The target is DNA polymerase III subunit beta from bacteria.

Target sequence: MKTISKDLLNEITRRLVAEFHPELVILFGSHAWGEPGKDSDLDLMVIVSPSDLSEYERAVRGHACLSGLGVPKDVIVKTRAEFDFFRGVRASLEYRIAERGRVLYERSPETARAELAYQGAT

Starting nanobody, numbered sequentially: EVQLVESGGRLVRTGGSLRLSCAASGFTFRPDFMGWFRQAPGKEREVVAAISSDGSFTWHADFVKGRFTISRDNAKNTVYLQMNSLKPEDTAVYYCAAIRVPPRVLTYPGTEYWGQGTQVTVSS

Folding the sequences together gives this model.
């Protein structure tokens, strides 16, 4: 897939947010920092709160929730602690994602709390 | 200043056990994570296990799951790798690493500190 429509990205994001209630959804790989070809996968990192599921089990759920969209995709679902450890390792994919990834969704409780605090002060 | 000193690497037989230690010193601020990495000749360095400073997070690579266990002793500022059911494929130089990361995930990657490594050799 060379070009990703805005509508497709929005639907992917909506499904991943509904499935995982994540802290972050990040687009990476050729669609974020390279030149995607016709065979390029849509690469997605989902960052979640602590989970009893294995990384493999989380990935299975991610792929399943995106079924029927007709695009090649690779979904990785990591806990925040897993992502934080690996983004500190220069050779890791997470290091590159933290450096060059494109945010599709960020849960922003600080922003929500800051808006409520601001409204209360005015 | 910052020093990570690994010890415990030696020759062991297939199926044997070994415990590696990593003593950390010289940090002004405690690192967020410590971990074990390994590098076999002609191969890329790969992460084996990691543990957070408060011990609330541990992680193990699939190729060692059930065989290796990371732990820490905060009083001694030391991280351990218990290695059981050793295989010839586990032969490598094992490195201790310490990782600091900024609080915001999407600002920039973290900083890594490395020990000199300890050799583990598993004979057939």
């Amino acid at each position: 897939m060379k070009t990703i429509s805005k509508d497709l990205l929005n639907e992917i994001t909506r499904r991943l947010v509904a499935e995982f209630h994540p802290e972050l959804v990040i687009l990476f790989g050729s669609h974020a920092w390279g030149e995607p070809g016709k065979d390029s996968d849509l690469d997605l990192m989902v960052i979640v709160s602590p989970s009893d599921l294995s990384e493999y089990e989380r990935a299975v759920r991610g792929h399943a929730c995106l079924s029927g969209l007709g695009v090649p995709k690779d979904v990785i679902v990591k806990t925040r602690a897993e992502f934080d450890f690996f983004r500190g390792v220069r050779a890791s994919l997470e290091y590159r994602i933290a450096e060059r990834g494109r945010v599709l969704y960020e849960r922003s409780p600080e922003t929500a709390r800051a808006e409520l605090a601001y409204q209360g002060a005015t | 200043e910052v020093q990570l000193v690994e010890s415990g690497g030696r020759l062991v037989r297939t199926g044997g056990s070994l415990r590696l230690s990593c003593a950390a010193s010289g940090f002004t601020f405690r690192p967020d994570f410590m971990g074990w990495f390994r590098q076999a000749p002609g191969k890329e360095r790969e992460v084996v296990a990691a543990i957070s400073s408060d011990g609330s997070f541990t992680w193990h690579a699939d190729f060692v799951k059930g065989r290796f266990t990371i732990s820490r002793d905060n009083a001694k500022n030391t991280v351990y790798l218990q290695m059981n059911s050793l295989k010839p494929e586990d032969t490598a130089v094992y490195y201790c690493a310490a990782i600091r990361v900024p609080p915001r995930v999407l600002t920039y990657p973290g900083t890594e500190y490395w020990g000199q490594g300890t050799q583990v050799t598993v004979s057939s």

All structures and effects on binding described here come from computation, not experiment.

## Round 1: P103S + V105L

Both replacements lie in the binder's CDR3, where P103 makes a backbone hydrogen bond to target R80, and V105 rests against target L24, R80, F83 and R87. The predicted effect is strongly negative, and the starting nanobody remains the working design. No reliable binding mode emerges. Serine may loosen the loop or leucine may crowd its site, but the two effects cannot be separated.

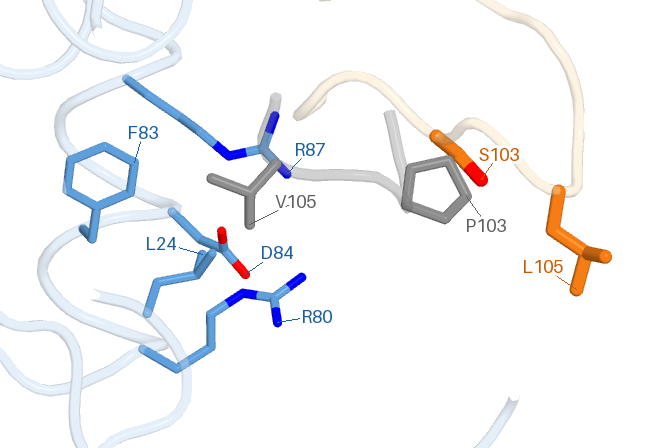
P103S + V105L overlaid on the earlier pose, with old side chains in gray, new ones in orange, and target L24, R80, F83 and R87 in blue. Only one of the repeated predictions is pictured each time, with dashes for its possible hydrogen bonds; a bond that most other predictions lack is treated as absent in the text.

## Round 2: T107G

T107, also in CDR3, has no stable contact with the target. Removing its side chain has a positive predicted effect, and the variant becomes the working design. G107 forms a backbone-to-backbone hydrogen bond with target A98. Nearby, binder R104 gains a backbone hydrogen bond to target R87, and binder L106 reaches target I26. Glycine's small size and conformational freedom probably let the loop settle closer.

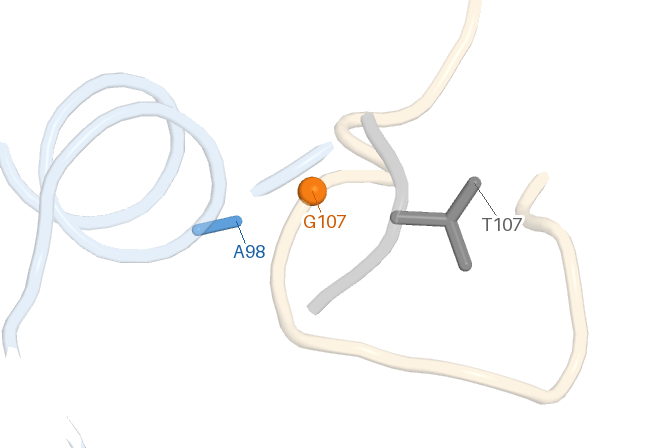
T107G beside target A98.

## Round 3: P103I

This replacement alters only the CDR3 proline whose backbone bonds to target R80. The predicted effect is sharply negative, and the nanobody can no longer be placed with confidence. Isoleucine also offers a backbone carbonyl, so the likely loss is the ring that restrains the loop, which could account for round 1 as well.

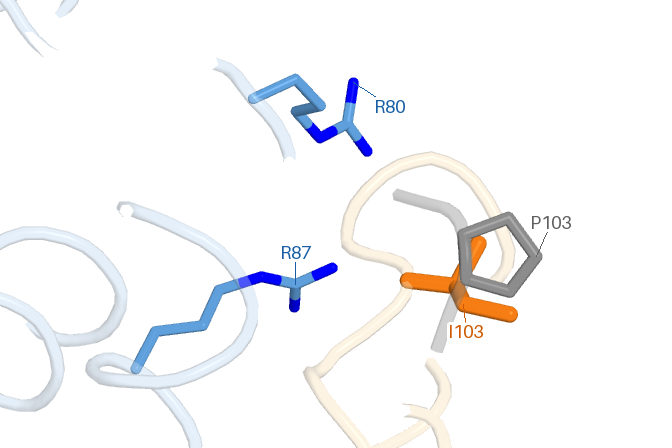
P103I overlaid on the earlier pose, near target R80 and R87.

## Round 4: F57L

In CDR2, F57 lies against A81 and E82 of a target helix. Leucine proves strongly negative in the prediction, so F57 stays. There is no dependable structure to inspect, but a smaller, branched side chain may fail to cover the helix as the flat ring does.

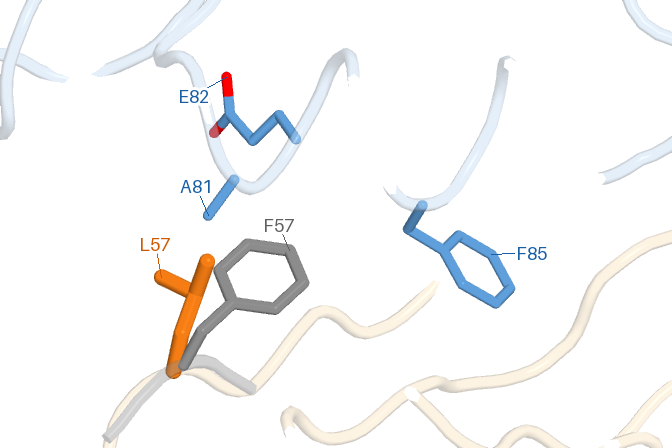
F57L on the earlier pose, with target A81, E82 and F85.

## Round 5: G107R

Arginine takes the place of the CDR3 glycine that pairs with the backbone of target A98. A large negative effect is predicted, and glycine is kept. The variant has no well-defined placement. Since threonine also fares worse than glycine, this close approach seems to leave little room for a side chain.

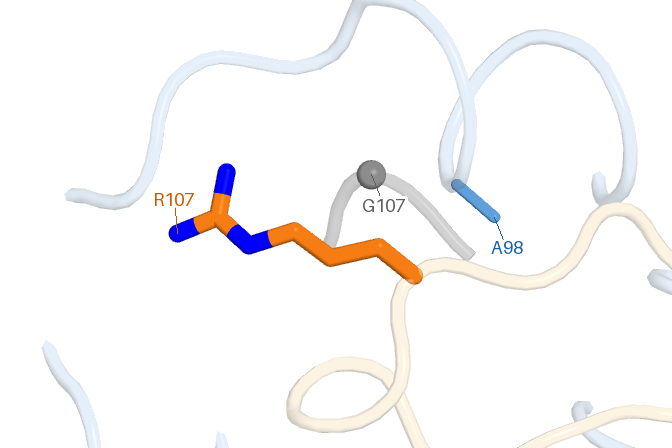
G107R on the earlier pose, next to target A98.

## Round 6: L106K + P109D

Two nonpolar CDR3 residues become charged. L106 contacts target L24, I26, G101 and V103, while P109 meets target Y95 and E99. Together the replacements have a strongly negative predicted effect and are dropped. No credible complex results. Burying lysine in a hydrophobic patch should be costly, and aspartate may repel target E99, so either could be responsible.

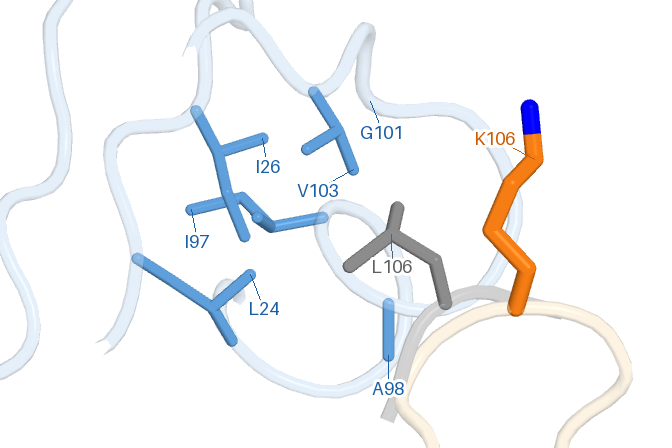
L106K with target L24, I26, G101 and V103.

## Round 7: F33R + W59F

F33 in CDR1 covers target A81, D84 and F85, and W59 in CDR2 leans on target F86. The predicted effect is heavily negative, leaving the working design unchanged. The binding mode becomes uncertain. Arginine could in principle pair with target D84, but the loss of aromatic surface at one or both positions plausibly matters more.

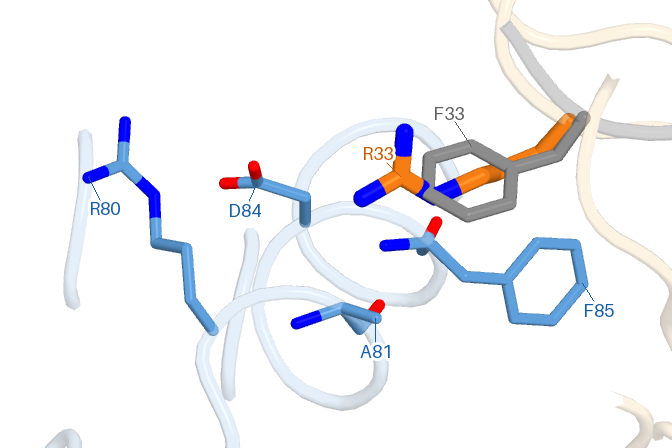
F33R on the earlier pose, among target R80, A81, D84 and F85.

## Round 8: D32N + L106M

D32 in CDR1 makes no lasting contact, whereas L106 in CDR3 occupies the patch formed by target L24, I26, G101 and V103. The pair has a positive predicted effect and enters the working design. N32 still has no steady partner, and M106 trades target L24 for A98 while keeping the other contacts. Flexible methionine may fit the patch better, though removing the charge at position 32 could also help.

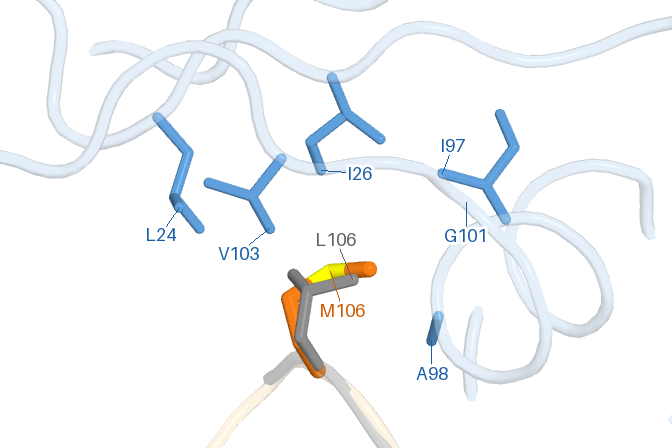
L106M among target L24, I26, A98, G101 and V103.

## Round 9: V101L + R104L

Within CDR3, V101 touches target D84 and R87, and the backbone of R104 hydrogen-bonds to that same R87. Here the predicted effect is negative, and neither replacement is kept. L101 retains valine's partners, while L104 lies against target L24, R80, F83 and R87. Binder V105 loses target L24 and F83, and binder P103 loses its bond to target R80. L104 appears to displace its neighbor and rearrange the loop, a cost that new contacts from binder P109 to target R87 and binder E112 to target V89 seemingly cannot repay.

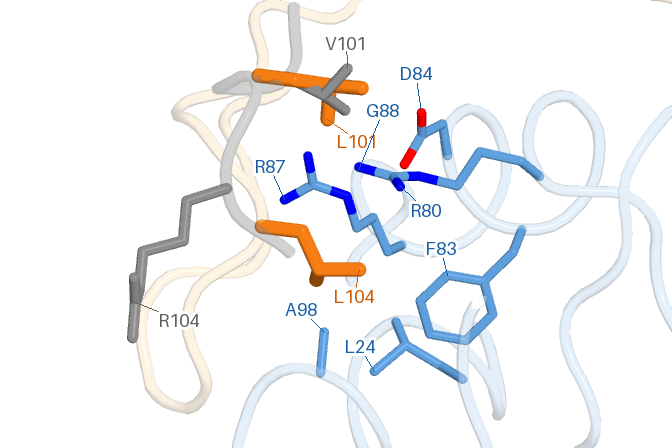
V101L + R104L with target L24, R80, F83, D84 and R87.

## Round 10: I99M

I99, near the start of CDR3, sits against target F85 and G88. With methionine the predicted effect is markedly negative, so isoleucine remains. No trustworthy orientation is found. The site may depend on a compact, β-branched shape that a longer, flexible chain cannot supply.

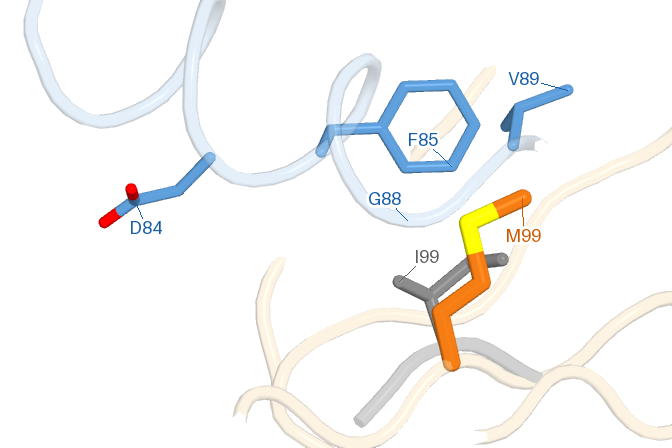
I99M on the earlier pose, near target F85, G88 and V89.

## Round 11: M106Y

Tyrosine replaces the CDR3 methionine that spans target I26, A98, G101 and V103. The predicted effect is negative by a wide margin, and the working design stands. Of those partners, Y106 keeps only V103. Its rigid ring and polar hydroxyl probably fit poorly in a patch suited to aliphatic chains.

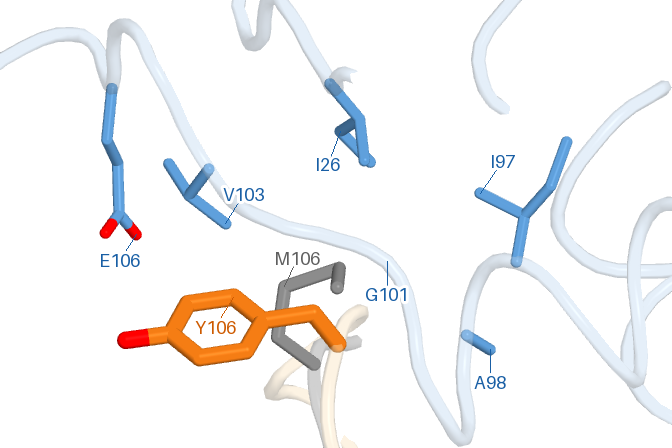
M106Y with target I26, A98, G101 and V103.

## Round 12: M106V + E112A

Two CDR3 side chains shrink: M106, on the same hydrophobic patch, and E112, which contacts target R90 and hydrogen-bonds to its backbone. The predicted effect is positive, and both replacements are carried forward. V106 keeps target I26 and V103, A112 only grazes target G88, and binder P109 gains target A98. The contacts alone do not explain the gain. Valine may let the loop seat more comfortably, or alanine may avoid the cost of stripping water from a charge.

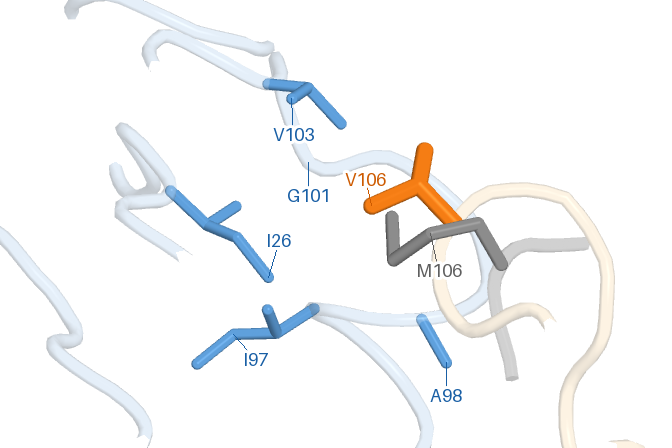
M106V near target I26, A98 and V103.

## Round 13: V106I + G110S

In CDR3, V106 touches target I26 and V103, and G110 shares a backbone-to-backbone hydrogen bond with target R87. This combination has a negative predicted effect and is set aside. I106 adds target A98 and G101, and binder R100 bonds to the backbone of target Y118. However, S110 merely brushes target D84, R87 and G88, and binder P109 loses target A98. Losing the glycine's hydrogen bond may outweigh the additions, although neither replacement is tested alone.

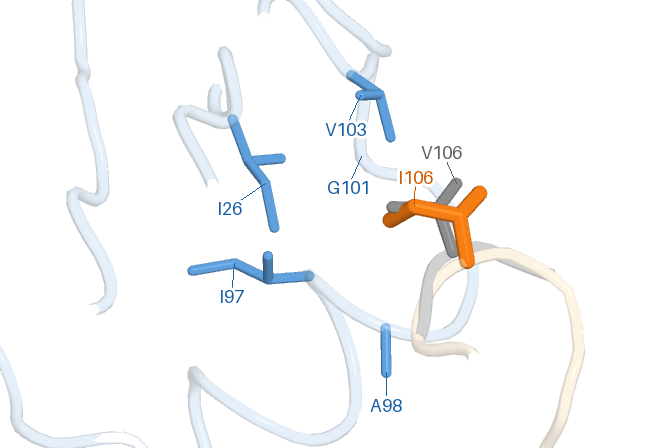
V106I among target I26, A98, G101 and V103.

## Round 14: V105P + T111D

V105 contacts target L24, F83 and R87, while T111, farther along CDR3, only skims target G88. The effect is predicted to be negative, so both original residues stay. P105 keeps target L24 and F83 but exchanges R87 for R80, and D111 remains marginal. Proline may strain the loop, or the new charge may be unfavorable at the interface edge.

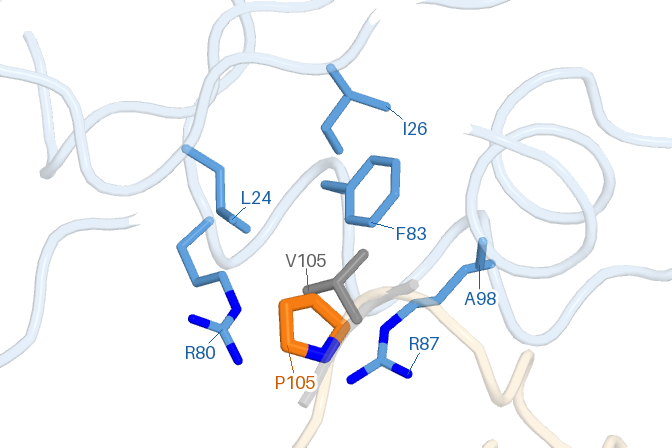
V105P with target L24, R80, F83 and R87.

## Round 15: I99L + T111I

These CDR3 positions both lie near target G88, which T111 touches lightly and I99 contacts along with target F85. The predicted effect is strongly negative, and the pair is discarded. No convincing complex is obtained. As in round 10, losing isoleucine's shape at position 99 is a plausible cause, but T111I may contribute.

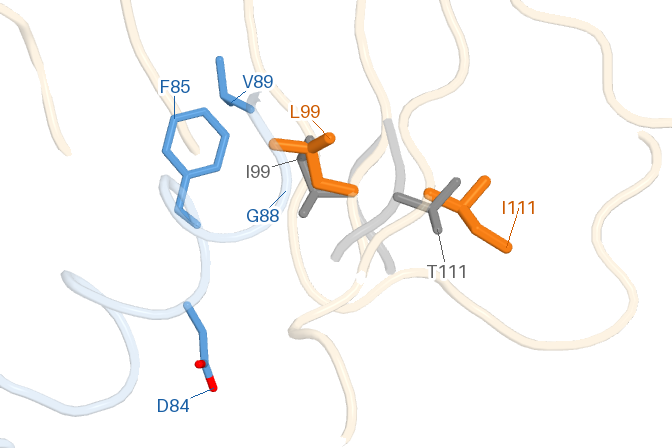
I99L + T111I on the earlier pose, near target F85, G88 and V89.

## The final design and what the target favors

The best design of the series is that of round 12, which differs from the start by D32N + L106V + T107G + E112A. Its overall predicted effect is strongly positive, and its interface is modelled with moderate confidence.

Final sequence: EVQLVESGGRLVRTGGSLRLSCAASGFTFRPNFMGWFRQAPGKEREVVAAISSDGSFTWHADFVKGRFTISRDNAKNTVYLQMNSLKPEDTAVYYCAAIRVPPRVVGYPGTAYWGQGTQVTVSS

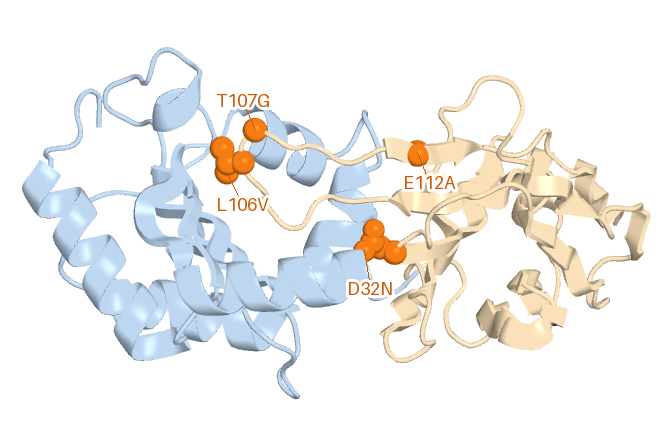
The final complex, with the target pale blue, the binder pale orange and the side chains that differ from the start as orange spheres.

The predictions favor a hydrophobic face over target residues A81 to V89, built from binder F33, F57 and W59 together with F37, V47, A50 and I99. Single replacements support an aromatic ring at 57 and isoleucine at 99, whereas the evidence for F33 and W59 is joint.

They also favor a CDR3 shaped to present its backbone for hydrogen bonds: P103 to target R80, G107 to target A98, and P102, R104, Y108 and G110 to target R87. This argues for proline at 103, glycine at 107 and probably glycine at 110. Modest aliphatic side chains complete the fit, with binder V105 against target L24 and F83, and binder V106 against target I26 and V103.

The predictions discourage a large side chain at binder position 107, tyrosine and possibly charge at 106, and perhaps a hydrophobic residue at 104 that competes with V105. Preserving the loop's shape appears to matter more than adding contacts.